Designing a minibinder against a Clostridium hexapeptide repeat-containing transferase

Target sequence, possibly a single domain of the transferase: MKVISKIDNKFRYYLNKIRCSAFGKNSYIDKSVKVFFYKGLYLGDFVSIYYNNFIMNENGKISFGNNSHIAPGGYVNCNNSNIIIGNDVAIGPQCCLIAYSNYYKATKTGLDIHTVISGDIKIGSNVFIGSNVTILPGVSIADNCVIGAGSVVNKDICTSGVYAGSPVVKIKDLNI

Starting minibinder, 75 residues: MSELEAELPRRLKRFEAKNAQLIAAIRANPPGSPETLKIYEEKFDAIEAEAEEIIALANKVRAEEAKEAGEKENN

Predicted starting complex, target first:
């Protein structure tokens, strides 16, 4: 029934304005999105988090600048860490933003798998991230970058350009 | 500030319940005329006005939490 859908959409908009620490005008979080800690969620204006995104942010913050989005099916982990996403950022479907993870340490008696790695992720403004991209802990991505689909961003990207690969390398300049 | 912090969850729960009650009422008696549809829209407008009051309360709580965090760091 269209009237119920209209009411539900407006209800969810107000619910998010109440429960998020920032939720700008015309922003949207799909009902299927899982968020562990809404008070750690900061959305500017015209921000969309599309369906089946999973946001693990216990004791962590994630912020989006204006006109940014995460397409469906992503995994975001900023437990005990922060993710900052600038303005005009498009993040493709099935991306992984990993600011906090279980990790390993080689020891003389073997591999220790009960360690953690943590590092804030920062994505600048005017960034296009293709589908199925993985961004690892501690990575910063400069303004005006394109990250090709399927890439693994394992290091800072300090200059504008088109980057791709696993691990990423610069493919070309954007001439802007 | 603890009274405002305790009030926010109660008002949010009431807001959610009022919206659920309106949805249930519409399902039980779908609008068959423009006049009936307008009545449901007016009922939601009242709920929407309450939401604005709750948003203002939430903003006060956030502002006090930020102030208290800054005061603890300085003390």
């Amino acid at each position: 029934m269209k009237v119920i859908s209209k009411i539900d959409n407006k209800f969810r908009y107000y619910l998010n304005k109440i429960r998020c620490s920032a939720f700008g005008k015309n922003s949207y979080i799909d009902k299927s999105v899982k968020v562990f800690f809404y008070k750690g969620l900061y959305l500017g204006d015209f921000v969309s988090i599309y369906y089946n995104n999973f946001i693990m942010n216990e004791n962590g913050k994630i912020s989006f600048g204006n006109n940014s989005h995460i397409a469906p099916g992503g995994y975001v982990n900023c437990n005990n860490s922060n993710i900052i996403i600038g303005n005009d950022v498009a993040i493709g479907p099935q991306c992984c933003l990993i600011a906090y993870s279980n990790y390993y340490k080689a020891t003389k008696t073997g591999l220790d798998i009960h360690t953690v790695i943590s590092g804030d992720i920062k994505i600048g403004s005017n960034v296009f991230i293709g589908s199925n991209v993985t961004i690892l802990p501690g990575v910063s991505i400069a303004d005006n970058c394109v990250i090709g689909a399927g890439s693994v961003v394992n290091k800072d990207i300090c200059t504008s350009g088109v980057y791709a690969g696993s691990p990423v390398v610069k493919i070309k300049d954007l001439n802007i | 500030m603890s009274e405002l912090e305790a009030e926010l969850p109660r008002r949010l729960k009431r807001f959610e319940a009022k919206n659920a009650q309106l949805i249930a009422a519409i399902r039980a008696n779908p609008p068959g005329s423009p006049e009936t549809l307008k009545i449901y829209e007016e009922k939601f407008d009242a709920i929407e006005a309450e939401a604005e009051e709750i948003i203002a309360l939430a903003n006060k709580v956030r502002a006090e939490e930020a102030k208290e965090a800054g005061e603890k760091e300085n003390n």

The site was a mostly helical stretch at the target's N-terminus. It presented hydrophobic and aromatic side chains, including Val3, Ile4, Ile7, Phe11, Tyr14 and Ile18, alongside Lys6, Lys10 and Lys17. The target's Met1 lay at one end and a loop containing Cys20 and Ser21 at the other. The binder covered this stretch with two helices and their connecting loop, and also reached the target's Lys39. All structures and outcomes here are model predictions, and experiments might show different effects on binding.

Each trial mutated the working design, meaning the best design up to that point, and was compared with it.

Trial 1. Two mutations were made in the binder's first helix, phenylalanine 15 to tyrosine and glutamate 16 to lysine. Phe15 had rested against the target's Phe11, Tyr14 and Ile18, and Glu16 against its Phe11. The variant underperformed in silico, and the starting sequence remained the working design. No reliable binding pose emerged. A hydroxyl among hydrophobic side chains or a positive charge near a lysine-rich helix could have been unfavorable, but the two effects could not be separated.

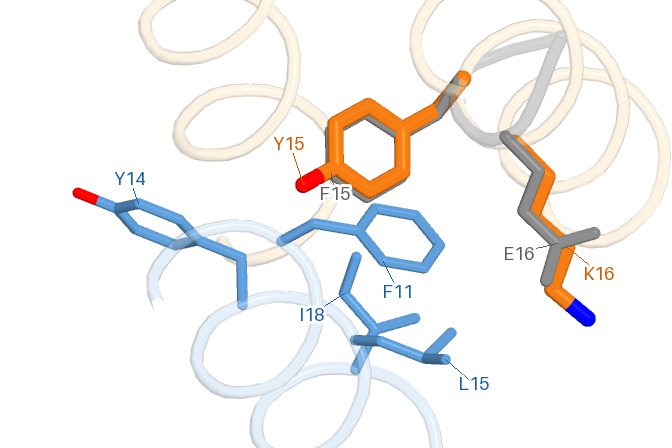
Phenylalanine 15 to tyrosine and glutamate 16 to lysine near the target's Phe11, Tyr14, Leu15 and Ile18, with old side chains in gray, new ones in orange and target residues in blue. Each close-up shows one of several predicted models, with close polar atoms joined by dashes; the text counts only contacts that most of the models share.

Trial 2. Isoleucine 23, which lay in the first helix against the target's Ile4 and Ile7, was changed to methionine. In silico, the mutant underperformed by a wide margin and was discarded. Its position on the target was uncertain. Methionine is also hydrophobic, so the result suggested that shape mattered here, with a compact, branched side chain fitting better than a long, flexible one.

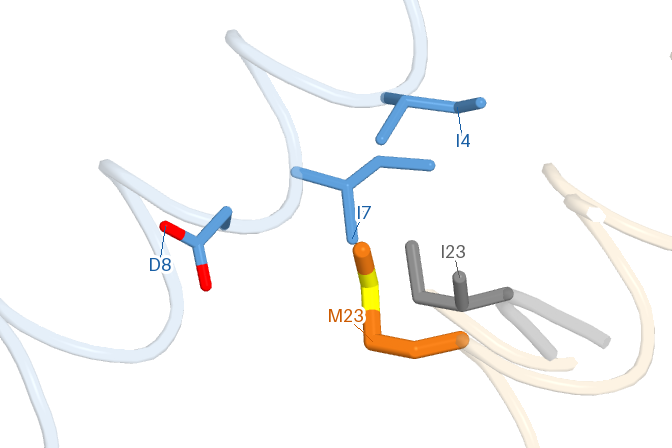
Isoleucine 23 to methionine, with the target's Ile4, Ile7 and Asp8.

Trial 3. The mutation was glutamate 16 to valine, at the first-helix position that touched the target's Phe11. This variant greatly outperformed the working design in silico and replaced it. Val16 lay against the same Phe11, so the partner was unchanged while the chemistry differed. A small hydrocarbon side chain probably suited the aromatic ring better than a carboxylate, which is costly to shield from water.

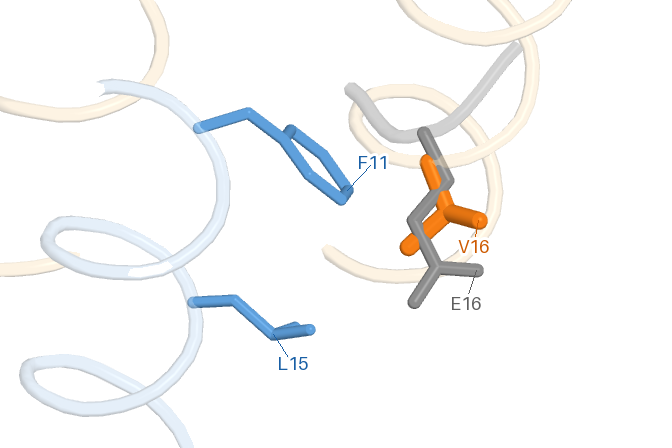
Glutamate 16 to valine, with the target's Phe11 and Leu15.

Trial 4. In the first helix, leucine 12 to asparagine altered a contact with the target's Ile18. The result underperformed severely in silico and was not kept. The complex could not be modelled with confidence. Asparagine approaches leucine in size, but its polar amide was probably a poor cover for an isoleucine, which offers no side-chain hydrogen bonds.

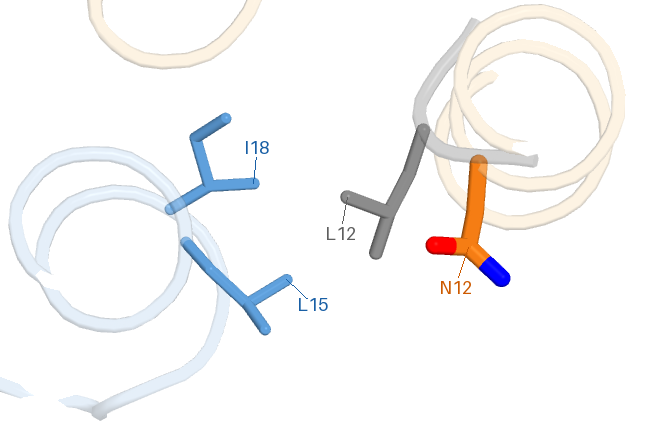
Leucine 12 to asparagine, with the variant laid onto the earlier design's pose and the target's Leu15 and Ile18 shown.

Trial 5. Phenylalanine 15 to tryptophan enlarged the binder's ring that met the target's Phe11, Tyr14 and Ile18. The variant heavily underperformed in silico, and Phe15 stayed. No dependable pose was found. One possibility was that the larger indole did not fit among the surrounding side chains as they then stood.

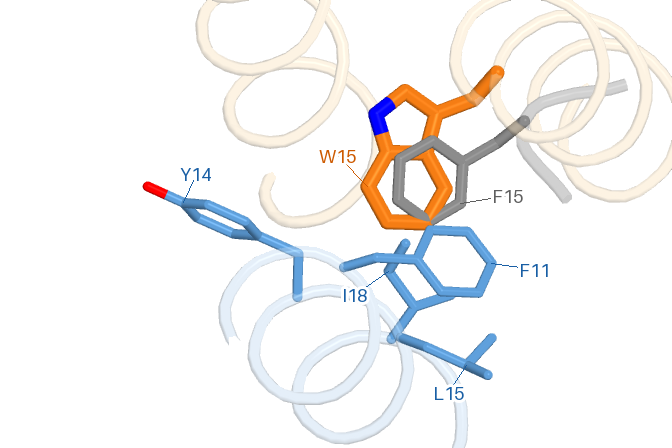
Phenylalanine 15 to tryptophan, with the target's Phe11, Tyr14, Leu15 and Ile18.

Trial 6. Isoleucine 23 to threonine was combined with glutamate 48 to tyrosine. Ile23 had covered the target's Ile4 and Ile7. Glu48, in the second helix, had formed a salt bridge with the target's Lys10 and both leaned on and hydrogen-bonded to its Tyr14. The pair underperformed greatly in silico and was dropped. The binder had no well-defined placement. Threonine made a hydrophobic contact more polar, and tyrosine removed the charge that paired with Lys10, so either could have been responsible.

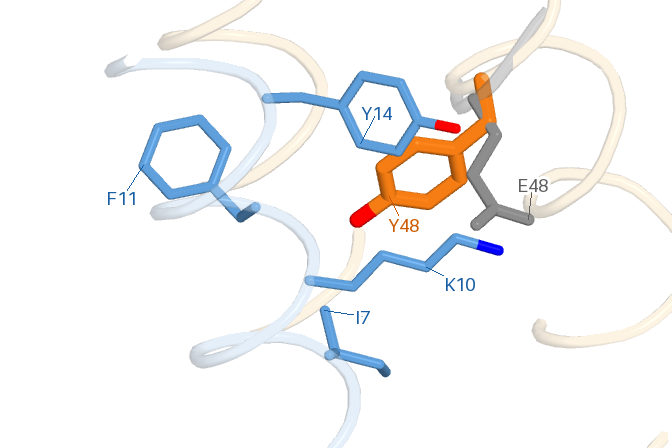
Glutamate 48 to tyrosine, with the target's Ile7, Lys10, Phe11 and Tyr14.

Trial 7. The mutations were phenylalanine 15 to tyrosine and valine 16 to alanine. Both original residues had touched the target's Phe11, and Phe15 also reached its Tyr14 and Ile18. In silico, this combination underperformed by a large margin, leaving the working design unchanged. The pose was again uncertain. Alanine may have covered too little of Phe11, or the tyrosine hydroxyl may have lacked a partner. Tyr15 had now appeared in two weaker variants, though never alone.

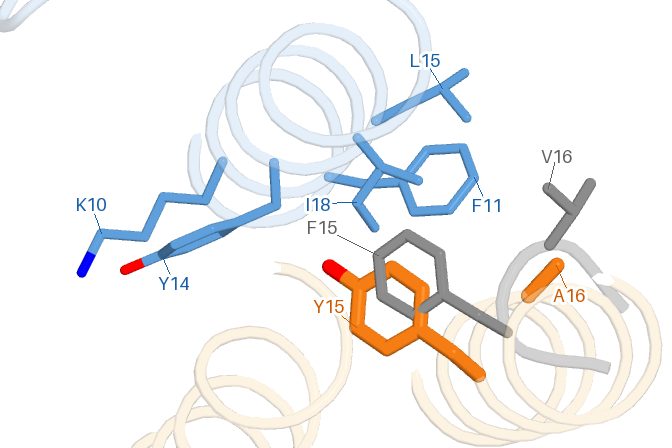
Phenylalanine 15 to tyrosine and valine 16 to alanine, with the target's Lys10, Phe11, Tyr14, Leu15 and Ile18.

Trial 8. Proline 30 to serine, in the binder's loop, accompanied glutamate 65 to glutamine in its second helix. Pro30 had sat against the target's Met1, and Glu65 had formed a salt bridge with its Lys39. The double mutant strongly underperformed in silico and was set aside. Ser30 made no stable contact with the target and Gln65 only grazed Lys39, although the binder's Arg62 now rested on the target's Ser21. Weakening both ends of the interface was a likely cause, but the share of each mutation was unknown.

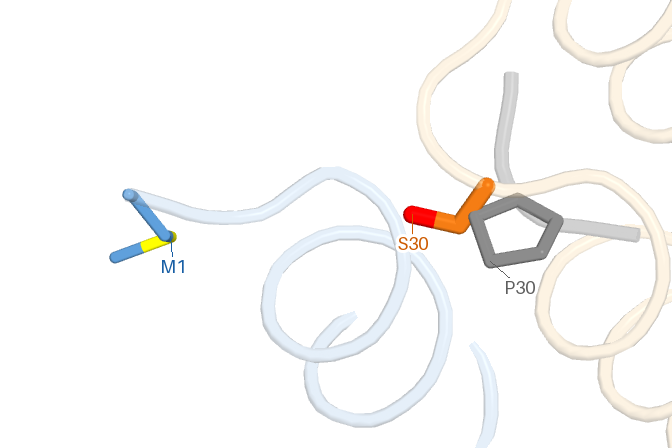
Proline 30 to serine, with the target's Met1.

Trial 9. Leucine 22 to valine was paired with arginine 62 to lysine. Leu22, in the first helix, had only brushed the target's Ile7. Arg62, in the second, had hydrogen-bonded to the target backbone at Lys17, Ile18, Cys20 and Ser21. The variant underperformed sharply in silico and was not carried forward. No trustworthy pose resulted. Lysine keeps the charge but lacks the broad guanidinium group that can reach several carbonyls at a helix end. That was a plausible cause, although valine could also have destabilized the first helix.

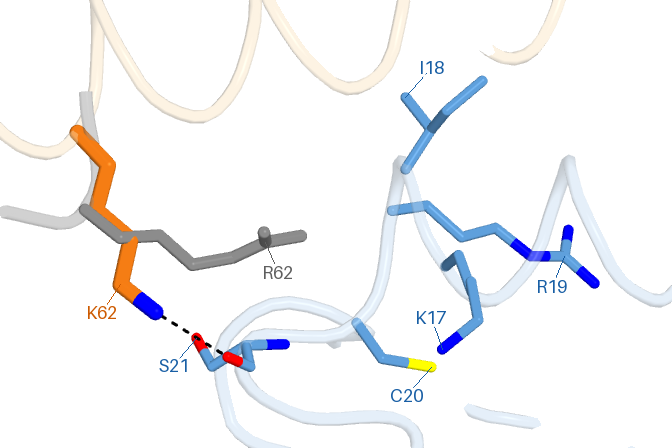
Arginine 62 to lysine, with the target's Lys17, Ile18, Arg19, Cys20 and Ser21.

Trial 10. Glutamate 65, the second-helix partner of the target's Lys39, was changed to tyrosine. This mutant underperformed in silico, so Glu65 was retained. Tyr65 found no lasting contact with the target. The binder's Arg62 settled against the target's Ser21, but its Glu48 lost the salt bridge to Lys10. The loss of charge pairing probably outweighed the added packing.

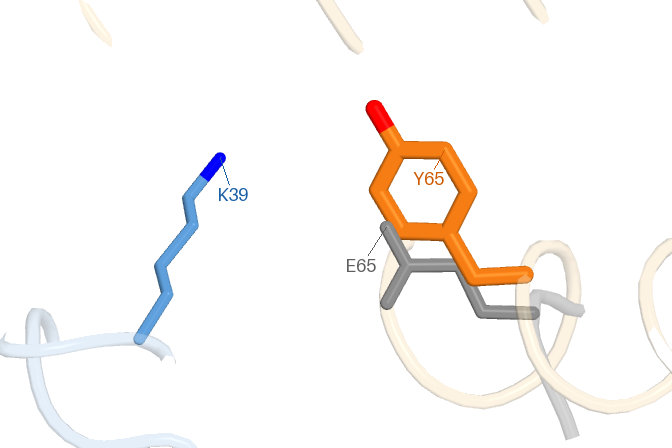
Glutamate 65 to tyrosine, with the target's Lys39.

Trial 11. Phenylalanine 15 to tryptophan was combined with isoleucine 54 to leucine. Phe15 had contacted the target's Phe11, Tyr14 and Ile18, while Ile54 met the same Ile18 from the second helix. Together, the mutations outperformed the working design in silico, and both were carried forward with Val16. Trp15 kept the phenylalanine's partners and added the target's Leu15, and Leu54 still lay against Ile18. Elsewhere in the binder, Ala58 gained a contact with Ile18 and Arg62 with Ser21, while Ile55 lost its contact with Tyr14.

This variant differed from that of trial 5 only by Leu54, so the effect of tryptophan depended on position 54. Leucine branches farther from the backbone than isoleucine and may have let the indole settle into place. Leu54 was not tested alone.

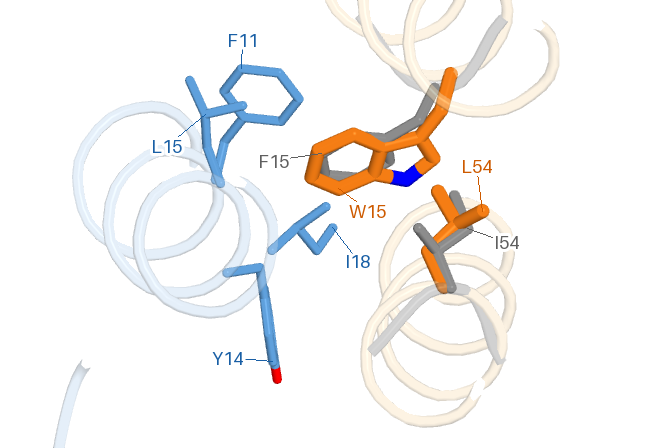
Phenylalanine 15 to tryptophan and isoleucine 54 to leucine, with the target's Phe11, Tyr14, Leu15 and Ile18.

Trial 12. The second helix received leucine 37 to aspartate and glutamate 53 to glycine. Leu37 had covered the target's Val3, whereas Glu53 had no persistent contact with the target. The variant underperformed in silico and was rejected. Asp37 hardly reached Val3. The binder's Glu41 gained packing and a salt bridge with the target's Lys6, but its Arg62 lost the hydrogen bond to the Ser21 backbone. Poorer coverage of Val3 was a reasonable explanation, though glycine might also have loosened the helix.

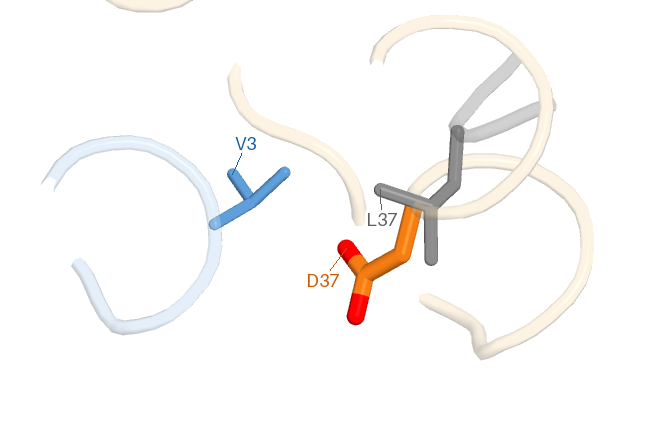
Leucine 37 to aspartate, with the target's Val3.

Trial 13. Asparagine 19 to leucine replaced a polar first-helix residue that lay against the target's Phe11. In silico, the mutant greatly underperformed, and Asn19 was kept. Leu19 touched both Phe11 and Ile7 of the target, and the binder's Ile55 regained Tyr14. However, its Phe44 lost contact with Phe11 and its Arg62 lost the bond to the Ser21 backbone. Leucine may have displaced neighboring side chains, although these shifts did not clearly explain so large a decline.

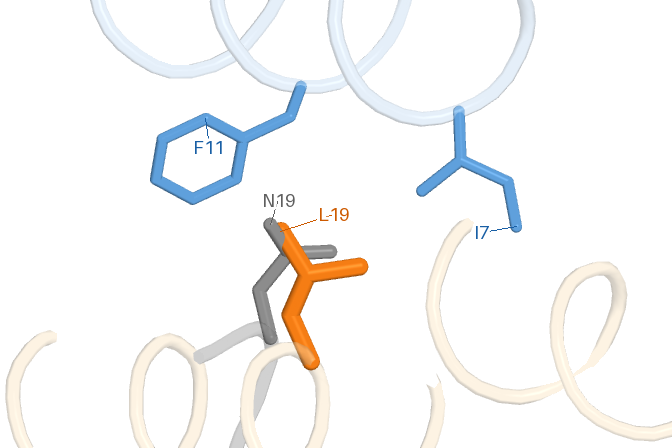
Asparagine 19 to leucine, with the target's Ile7 and Phe11.

Trial 14. Leucine 37 to aspartate was made alone, again at the binder's contact with the target's Val3. It underperformed by a wide margin in silico and was discarded. This time no credible pose was obtained. The aspartate was thus sufficient to harm the design, probably by setting a short, charged group against a nonpolar surface. The contacts did not reveal why the decline had been smaller with Gly53 present.

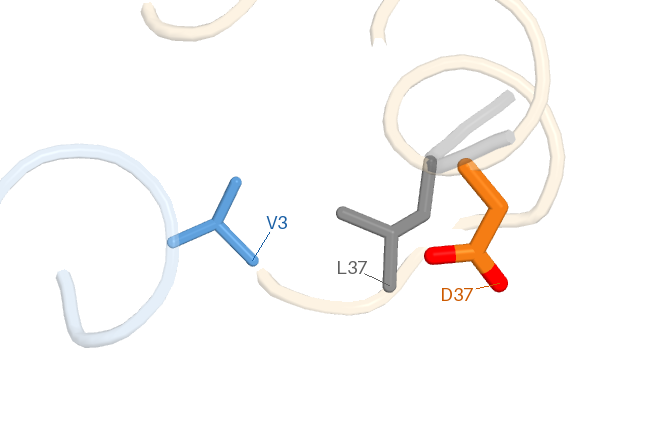
The single mutation leucine 37 to aspartate, with the target's Val3.

Trial 15. Proline 31, a loop residue resting on the target's Val3, was changed to phenylalanine. The variant severely underperformed in silico, and the proline remained. The binder could not be placed reliably. Proline restricts the backbone and may have held the loop in shape, whereas phenylalanine would add both flexibility and bulk.

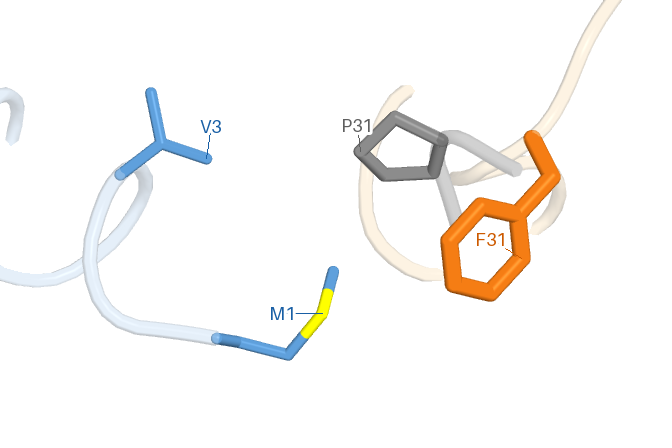
Proline 31 to phenylalanine, with the target's Met1 and Val3.

Trial 16. Arginine 27 to lysine altered a first-helix residue that lay against the target's Ile4. Despite retaining the charge, the mutant heavily underperformed in silico and was not adopted. Its pose was unresolved. Arginine's flat end group may have covered Ile4 better, but this contact alone did not account for the size of the effect.

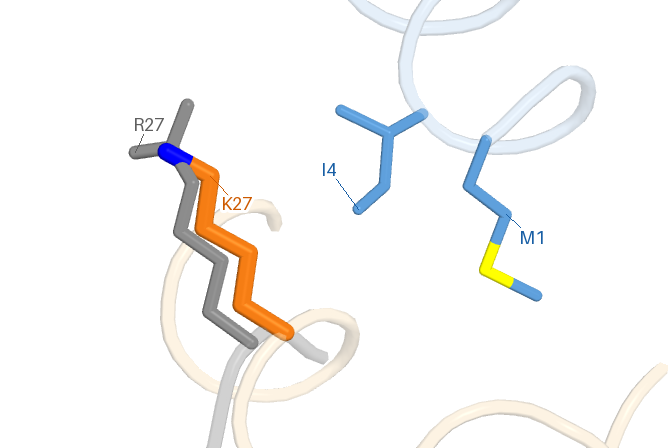
Arginine 27 to lysine, with the target's Met1 and Ile4.

The best design overall came from trial 11 and carried phenylalanine 15 to tryptophan, glutamate 16 to valine and isoleucine 54 to leucine. It far outperformed the starting design in silico, and its interface was predicted with confidence.

Final sequence: MSELEAELPRRLKRWVAKNAQLIAAIRANPPGSPETLKIYEEKFDAIEAEAEELIALANKVRAEEAKEAGEKENN

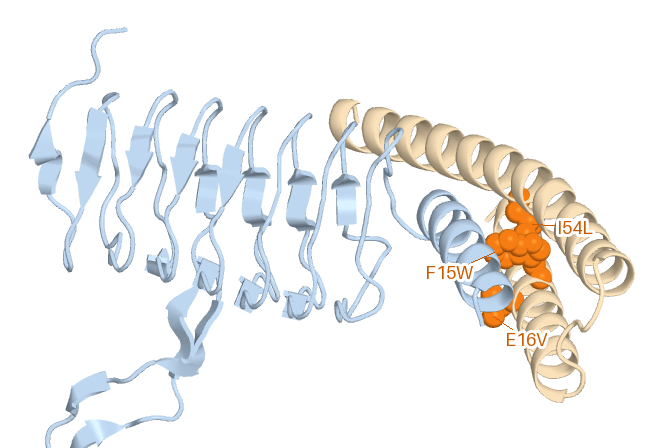
The whole final complex, with the target in pale blue, the binder in pale orange and the side chains that differ from the start as orange spheres.

The predictions favored closely fitted hydrophobic coverage of the target helix. At the center, they preferred small, nonpolar valine at binder position 16 against the target's Phe11, and an aromatic ring at position 15 against its Phe11, Tyr14 and Ile18. Tryptophan was favored there only together with Leu54. The binder's Leu12, Leu54, Ile55 and Ala58 surrounded the target's Ile18, while its Phe44 spanned Ile7, Lys10 and Phe11. Toward the target's N-terminus, the best design used branched Ile23 against Ile4 and Ile7, Ile26 and Arg27 against Ile4, Leu37 against Val3, and the loop's Pro30 and Pro31 against Met1 and Val3.

Among polar contacts, that design kept acidic Glu48 facing the target's Lys10 and Tyr14, and Arg62 bonding to the backbone at the helix end, although neither was mutated alone. Glutamate was also favored over tyrosine at binder position 65, even though its salt bridge to the target's Lys39 was absent from the final model.

The predictions argued against asparagine at binder position 12, aspartate at 37 and phenylalanine at 31, and against the seemingly mild substitutions of methionine at 23 and lysine at 27. They also preferred asparagine to leucine at position 19, so added hydrophobic contact appeared useful only where it fitted the neighboring side chains.